# An antibody Fv against a fish RGS domain

The binder covers a patch of helices and loops on an RGS domain-containing protein from ray-finned fish (Actinopterygii). On this surface, a loop phenylalanine lies among acidic, basic and small polar side chains.

Target sequence: MESENSLEVPERSGRPTPHEAQEWGRSLEALLSHHNGIQAFRSFLRSEFSEENIEFWVACQDYRATKSAAKVVPKARKIYSEYISIQAPKEINLDSQTREAITHSLAHPTMCCFNAAQRRVYSLMEKDSYPRFLKSQMYQDLIGSGQR

Starting design: VH: DVQLQESGPSLVKPSQTLSLTCSVTGDSVGSGLWSWIRKFPGNRLEYMGYVKSTGRTHYNPSLKSRISITRDTSKNQYYLDLNSVTTEDTATYYCANTQKKYWGQGTLVTVSA VL: DIVLTQSPATLSVTPGNSVSLSCRASQSVNNYLHWYQQKSHESPRLLIKYASTLESGIPSRFRGRGRGTRFRLSINSVETEDFGMYFCQQSETRTSTFGGGTKLEIK

The two are predicted to dock like this:
């Protein structure tokens, strides 16, 4: 009766099929185009204390998709204080020139003010973390390497 | 298999700098996260800090500015420097990989006049 | 810092019997709790990762469970090779912390 009456509320949004997880292996772009891919990759980055990279990337995607002009400045400032400022709680690895450009733009942020930083973080994930994720037990389990 | 090996002095005088090397085979220190942990007499373990693939570090606040963790990817080694040691720094020092599945054998460092 | 309190400090058991070791965290560590065994003159050996995932090569008589602040390591039918120290470790924070250990000894 428990299995019939169990309202299992997953701790995370849905579980990907093995086919969906296999598509993530085609490119980092494929991985990041799917909510479950982002969540799996974030979990992997968390094990290396590098989750700021994917969290920043996602925040930048949300920022560029902002439809309300009233929300642009608050979001830009939140991203800056969380990821960009020197000694930010989740400071990403930026050169001083890129950080200064963002700092200068913060009074009147444009929709593209984080783009250079976002590209640097994406490149880091693509050449460093993403290959390790594909080799991880976490990913291998998701693609159905069930004959462990 | 990943293998780690600590090396360095077994005896250090108070106020000096303790310097250890971790030599790694079977994986790259330029990828992932690489840690130093120590075990005091009495079986207390303390996490000291790490260096990540980007070169960024994190240090246990209890070690304040006394600690430095660096790496040399061409030698596939990473290092611990602990400044201004006291007898309270006497411990067995371990290096460990990202998941802490692989540890070095440990090296006992005694801080004594 | 997150404090991990292990109990009991010492656990005496006759081989063949089962035991359960406790680790309690001062605040939630979600499932970022790991178990290690350390025998005399050896390095720590990872047994359980993420509260309940058995590390490859570890006998299935080891089982971890828990989430949040309360965790247990169970050893079903203790074997003579199992005696030694057991530590829990949290990785919820960048400054990881370890419990004080439980010594498992022959009764």
């Amino acid at each position: 009766m428990e299995s019939e009456n169990s309202l299992e509320v997953p701790e995370r949004s849905g579980r990907p099929t093995p086919h969906e997880a296999q598509e993530w292996g085609r490119s980092l772009e494929a991985l990041l185009s799917h909510h479950n891919g982002i969540q799996a990759f974030r979990s992997f980055l968390r094990s290396e204390f590098s989750e700021e990279n994917i969290e920043f990337w996602v925040a930048c995607q949300d920022y560029r998709a902002t439809k309300s002009a009233a929300k642009v400045v608050p979001k830009a400032r939140k991203i800056y204080s969380e990821y960009i400022s020197i000694q930010a709680p989740k400071e990403i690895n930026l050169d001083s020139q890129t950080r200064e450009a963002i700092t200068h733009s913060l009074a009147h942020p444009t929709m593209c003010c984080f783009n250079a930083a976002q590209r640097r973080v994406y490149s880091l994930m693509e050449k460093d973390s993403y290959p390790r994720f594909l080799k991880s037990q976490m990913y291998q389990d998701l693609i159905g390497s069930g004959q462990r | 298999d990943v293998q780690l090996q600590e090396s360095g002095p077994s005896l250090v005088k108070p106020s000096q700098t303790l310097s250890l090397t971790c030599s790694v085979t079977g994986d790259s220190v330029g990828s992932g996260l690489w840690s130093w942990i120590r075990k005091f007499p009495g079986n207390r373990l303390e996490y000291m800090g790490y260096v990540k693939s980007t070169g960024r570090t994190h240090y246990n606040p209890s070690l304040k500015s006394r600690i430095s963790i660096t790496r040399d990817t061409s030698k596939n080694q990473y290092y611990l420097d602990l400044n201004s040691v006291t007898t309270e720094d006497t411990a067995t020092y371990y290096c460990a990989n990202t998941q802490k599945k692989y540890w070095g054998q440990g090296t006992l460092v005694t801080v004594s006049a | 810092d997150i404090v991990l309190t292990q109990s009991p400090a010492t656990l005496s058991v006759t081989p063949g019997n089962s035991v359960s070791l406790s680790c309690r965290a001062s605040q939630s560590v979600n499932n970022y709790l790991h178990w290690y065994q350390q025998k005399s003159h050896e390095s720590p050996r990872l047994l359980i990762k993420y509260a309940s995932t058995l590390e490859s090569g570890i006998p299935s008589r080891f089982r971890g469970r828990g989430r949040g602040t309360r965790f247990r390591l169970s050893i079903n039918s203790v074997e003579t090779e199992d005696f030694g120290m057991y530590f829990c470790q949290q990785s919820e924070t960048r400054t990881s912390t370890f419990g004080g250990g439980t010594k498992l000894e022959i009764k």

Numbering runs sequentially along each chain. Residues marked heavy or light belong to the binder, and all others to the target. Every structure here is modelled, and every effect on binding is computed from those models rather than measured. Each round starts from the best design so far, and only improvements are carried forward.

## CDR-H1 and its neighbors across the interface

Round 1 puts serine in place of heavy Gly32, a CDR-H1 residue that grazes Glu48 and Arg132. Predicted affinity decreases sharply, and no reliable pose emerges. Serine is a small addition, so this position may lack room or need a backbone shape that favors glycine.

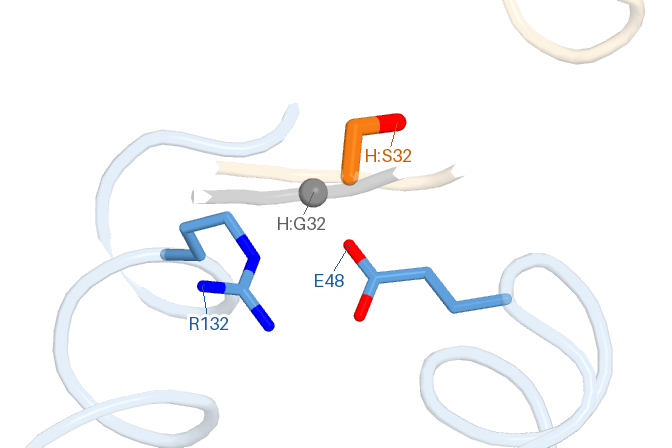
Serine in place of heavy Gly32 near Glu48 and Arg132, with the old side chain gray, the new one orange and target residues blue. The close-ups each come from a single predicted structure, whose polar contacts are dashed; the text goes by what most predictions agree on, which may be fewer bonds.

Round 2 combines leucine in place of heavy Gly32, glutamate in place of heavy Arg56 and serine in place of light Arg94. Heavy Arg56, in CDR-H2, forms a salt bridge with Glu91 and hydrogen-bonds to the backbone of Glu91 and Ile92, while light Arg94, in CDR-L3, rests on Phe49. The set is predicted to be very harmful. Repulsion between the new glutamate and Glu91 may contribute.

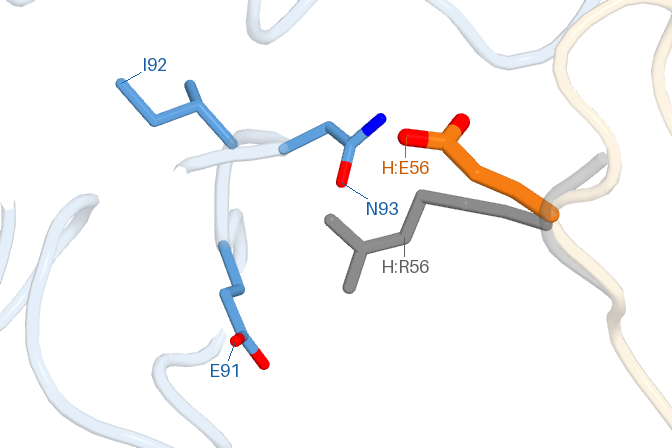
Glutamate in place of heavy Arg56, overlaid on the earlier pose beside Glu91, Ile92 and Asn93.

Round 3 tests phenylalanine in place of light Arg94, against Phe49. This variant is expected to be a much weaker binder, and its placement is uncertain. Aromatic rings often pair well, but arginine's reach or charge apparently matters more here.

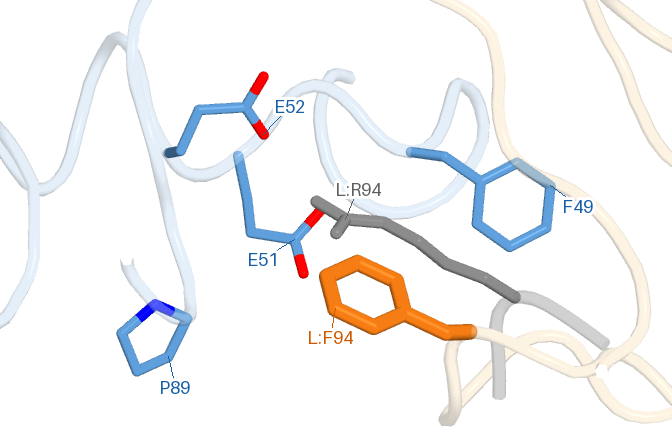
Phenylalanine in place of light Arg94, with Phe49, Glu51, Glu52 and Pro89.

Round 4 brings alanine in place of heavy Gly30, which skims Asp128, asparagine in place of heavy Gly32 and lysine in place of light Arg94. Together they are predicted to destabilize the complex greatly. Keeping a positive charge at light position 94 is not enough in this company.

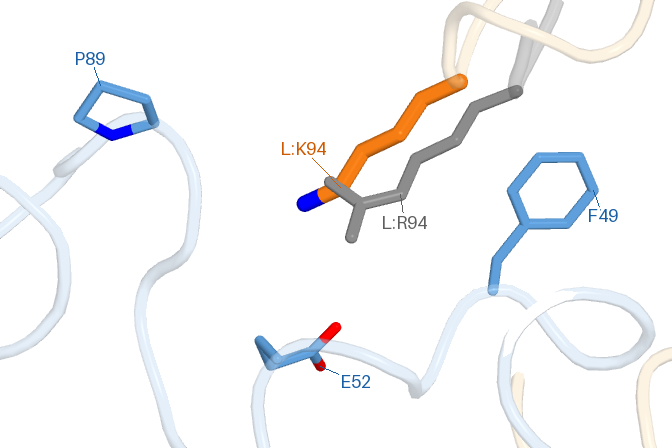
Lysine in place of light Arg94, with Phe49, Glu52 and Pro89.

In round 5, lysine stands in place of heavy Leu33, which lies against Glu48 and Phe49. Predicted affinity decreases steeply. Lysine might pair with the glutamate, but burying a charge beside Phe49 probably costs more than that would return.

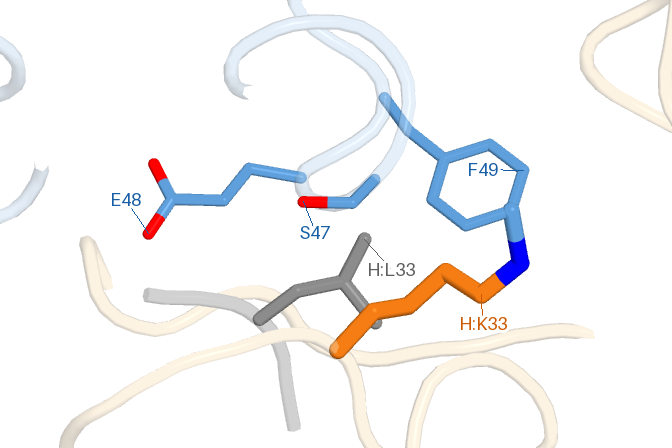
Lysine in place of heavy Leu33, with Ser47, Glu48 and Phe49.

Round 6 isolates leucine in place of heavy Gly32, beside Glu48 and Arg132. It is predicted to be very harmful alone, so round 2 says little about its other replacements. Both small polar and larger nonpolar side chains fare badly, which suggests a need for glycine itself.

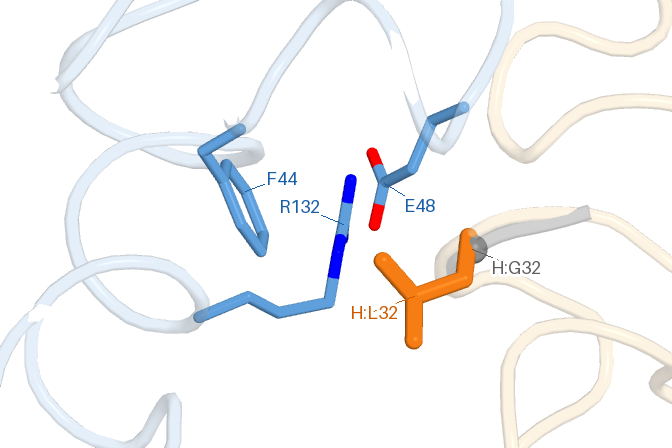
Leucine in place of heavy Gly32, overlaid on the earlier pose beside Phe44, Glu48 and Arg132.

Round 7 uses glutamate in place of heavy Ser31, asparagine in place of heavy Tyr50 and glycine in place of heavy Arg56. The old residues touch Arg132, Phe49 and the Glu91 loop, respectively. A far weaker binder is expected. Giving up an aromatic contact and a salt bridge together is a plausible cause.

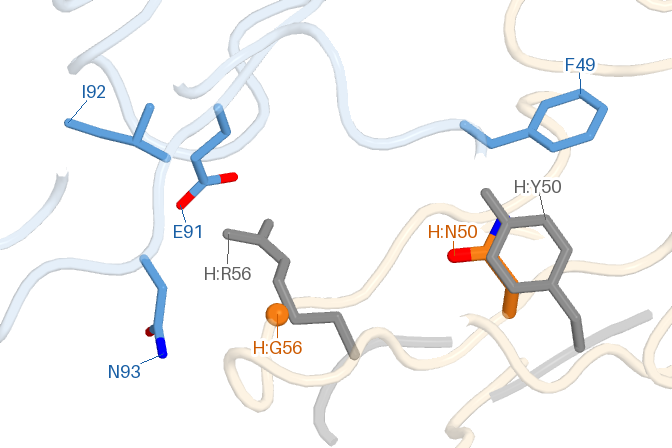
Glycine in place of heavy Arg56 and asparagine in place of heavy Tyr50, with Phe49, Glu91, Ile92 and Asn93.

## The polar margins of the site

Round 8 reverses a charge in CDR-H3, with aspartate in place of heavy Lys101, which has no lasting contact with the target. The replacement is predicted to be harmless, but brings no gain and is not kept. Aspartate also stays clear of the target, although the pose shifts and heavy Gln99 meets Ser47.

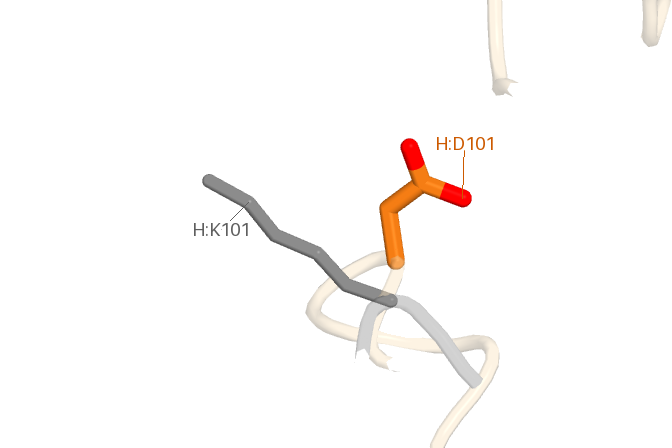
Aspartate in place of heavy Lys101, with no target residue near enough to show.

Round 9 puts tyrosine in place of heavy Ser31, phenylalanine in place of heavy Ser53 and glutamine in place of light Tyr32. The first serine touches Arg132, the second hydrogen-bonds to Asp128, and light Tyr32 leans on Arg46 from CDR-L1. Predicted affinity decreases greatly. Phenylalanine cannot supply that hydrogen bond, and the new rings may crowd the helix carrying Asp128.

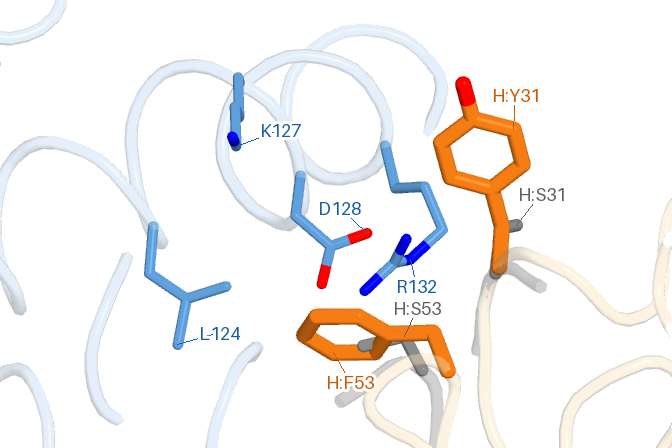
Tyrosine in place of heavy Ser31 and phenylalanine in place of heavy Ser53, overlaid on the earlier pose beside Leu124, Lys127, Asp128 and Arg132.

Round 10 joins aspartate in place of heavy Ser31, next to Arg132, with proline in place of light Thr93 and leucine in place of light Arg94. The threonine only brushes Phe49, whereas light Arg94 presses against it. The combination is predicted to destabilize the complex severely. Any attraction to Arg132 may be outweighed by disruption of CDR-L3.

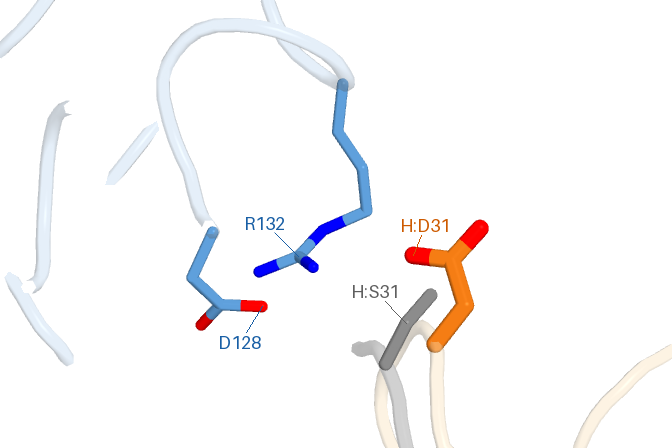
Aspartate in place of heavy Ser31, overlaid on the earlier pose beside Asp128 and Arg132.

Round 11 has tyrosine in place of heavy Gly32, aspartate in place of heavy Ser53 and lysine in place of heavy Arg56, at positions facing Glu48, Asp128 and Glu91. It is predicted to be very harmful. Losing the glycine could suffice, and aspartate may also repel Asp128.

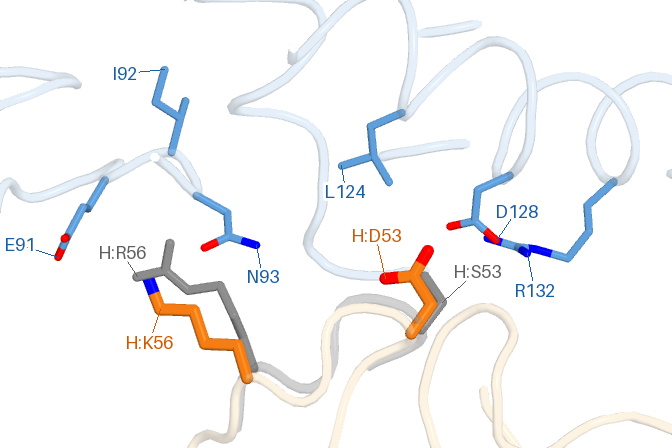
Lysine in place of heavy Arg56 and aspartate in place of heavy Ser53, overlaid on the earlier pose beside Glu91, Ile92, Asn93, Leu124, Asp128 and Arg132.

Round 12 tries leucine in place of light Glu92, which holds Arg46 through a salt bridge and a backbone hydrogen bond. Predicted affinity decreases, though less drastically, and the pose is unreliable. Leucine retains the backbone groups, so the missing charge is the likelier cause.

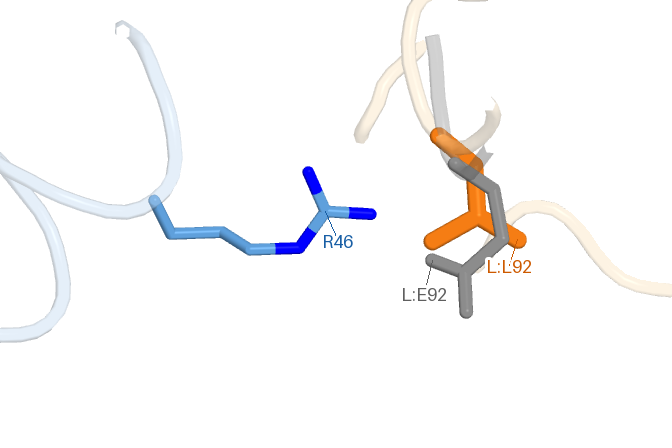
Leucine in place of light Glu92, with Arg46.

## CDR-H3 and the surface around Glu48

Round 13 sets proline in place of heavy Lys100, a CDR-H3 residue with no persistent partner on the target. Predicted affinity increases, and this becomes the best design so far. The pose shifts, but proline finds no partner either, so direct contacts do not explain the gain. It may stiffen the loop in a useful shape.

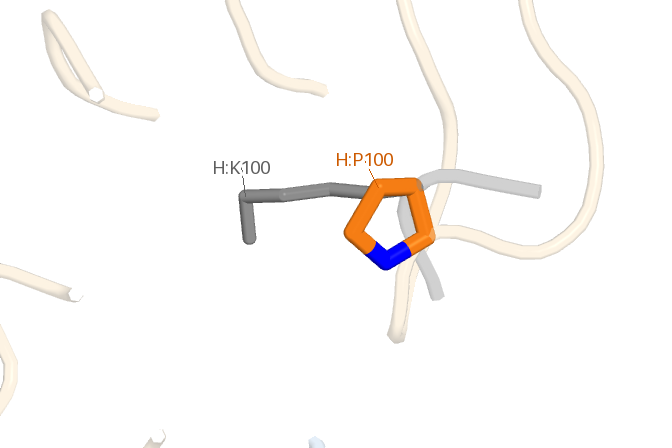
Proline in place of heavy Lys100, with no target residue near enough to show.

Round 14 adds arginine in place of heavy Ser31, leucine in place of heavy Thr98 and aspartate in place of light Glu92. At this stage the serine hydrogen-bonds to Arg132, the threonine touches Glu48, and the glutamate pairs with Arg46. The set is predicted to stabilize the complex, and all three are kept.

Heavy Leu98 reaches Phe49 as well as Glu48, light Asp92 preserves the bonds to Arg46, and heavy Arg31 only grazes Lys127, Asp128 and Arg132. In the shifted pose, the backbone of heavy Gly32 hydrogen-bonds to Asp128, and light Tyr32 meets Ser47. Better burial of Phe49 is a reasonable explanation, but no single replacement can take the credit.

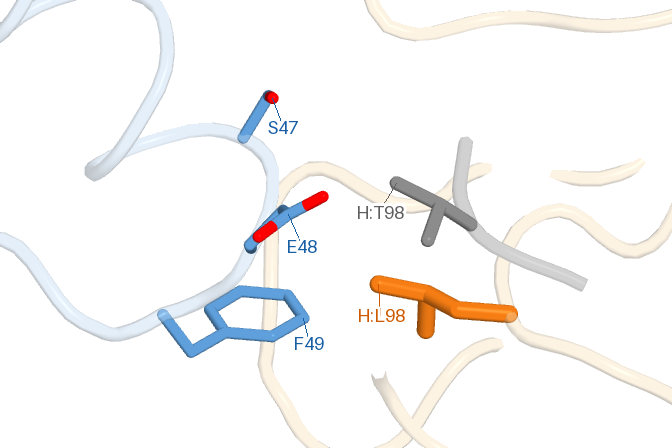
Leucine in place of heavy Thr98, with Ser47, Glu48 and Phe49.

Round 15 introduces tyrosine in place of heavy Leu33, isoleucine in place of heavy Ser53 and threonine in place of heavy Arg56. The leucine rests on Glu48, the serine hydrogen-bonds to Asp128, and the arginine pairs with Glu91 while touching Asn93. The variant is expected to be a much weaker binder. Isoleucine lacks a hydroxyl and threonine lacks charge and reach, so CDR-H2 probably loses polar anchors.

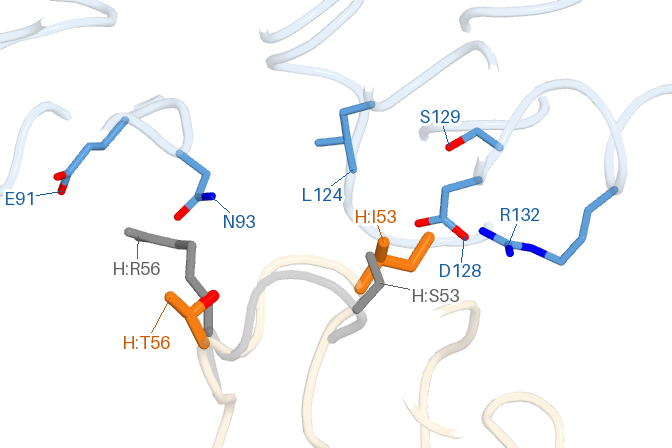
Threonine in place of heavy Arg56 and isoleucine in place of heavy Ser53, overlaid on the earlier pose beside Glu91, Asn93, Leu124, Asp128, Ser129 and Arg132.

## The light chain beside Ser47 and Phe49

Round 16 removes a hydroxyl, with phenylalanine in place of light Tyr32, now against Ser47. Predicted affinity is essentially unchanged, and tyrosine stays. Phenylalanine makes the same contact, suggesting that the ring does the work.

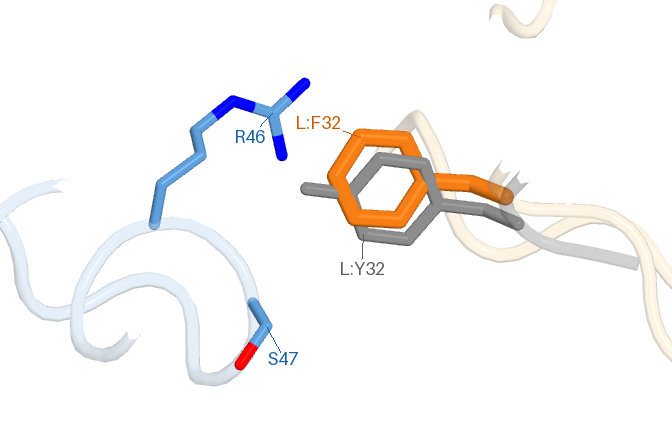
Phenylalanine in place of light Tyr32, with Arg46 and Ser47.

Round 17 puts leucine in place of light Ser96, a CDR-L3 residue that makes no consistent contact with the target. The replacement is predicted to be helpful and is kept. Leucine settles against Phe49, probably extending the nonpolar enclosure of that ring. Light Arg94 also gains a salt bridge with Glu52, and light Lys49, in the framework, touches Gln137.

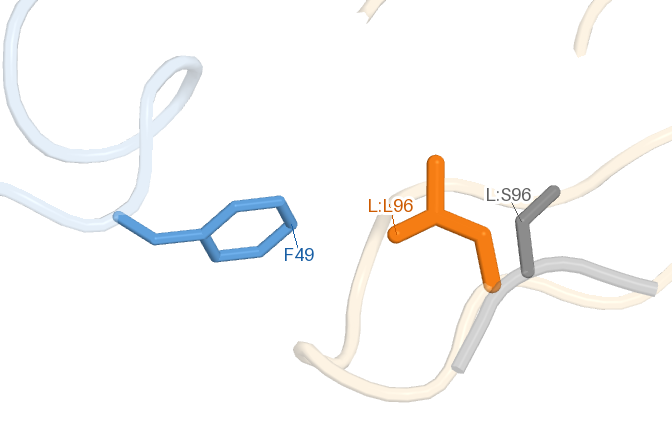
Leucine in place of light Ser96, with Phe49.

## The interface as a whole

The best design overall carries heavy Arg31, Leu98 and Pro100 with light Asp92 and Leu96. Its interface is modelled with confidence, and it is expected to be a much stronger binder than the starting design.

Final design: VH: DVQLQESGPSLVKPSQTLSLTCSVTGDSVGRGLWSWIRKFPGNRLEYMGYVKSTGRTHYNPSLKSRISITRDTSKNQYYLDLNSVTTEDTATYYCANLQPKYWGQGTLVTVSA VL: DIVLTQSPATLSVTPGNSVSLSCRASQSVNNYLHWYQQKSHESPRLLIKYASTLESGIPSRFRGRGRGTRFRLSINSVETEDFGMYFCQQSDTRTLTFGGGTKLEIK

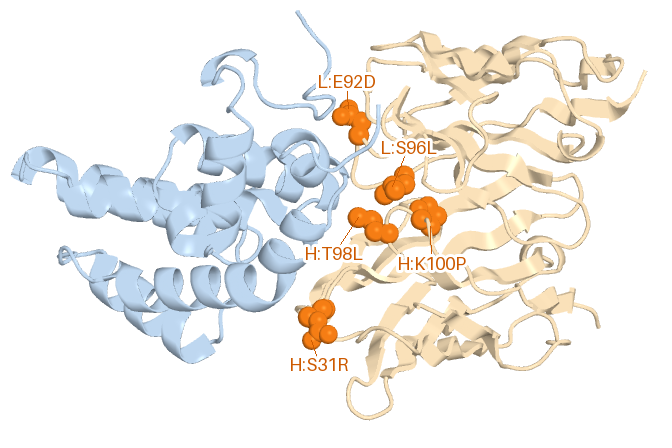
The final complex, with the target pale blue, the binder pale orange and side chains that differ from the start as orange spheres.

The predictions favor enclosing Phe49 and neighboring Glu48 with aromatic and aliphatic side chains: heavy Leu33, Tyr50 and Leu98, and light Leu96. Around this core they favor complementary polar groups. An acid at light position 92 meets Arg46, heavy Lys52 and light Arg94 meet Glu52, heavy Arg56 meets Glu91, and the small hydroxyl side chain of heavy Ser53 meets Asp128. Support for heavy positions 50, 53, 56 and 98 comes from contacts and combined replacements, and for heavy Lys52 from contacts alone.

They also favor glycine at heavy position 32 and proline at heavy position 100, and accept tyrosine or phenylalanine at light position 32. The changes they most clearly argue against are a side chain on heavy Gly32, lysine in place of heavy Leu33, phenylalanine in place of light Arg94, and loss of the acid facing Arg46.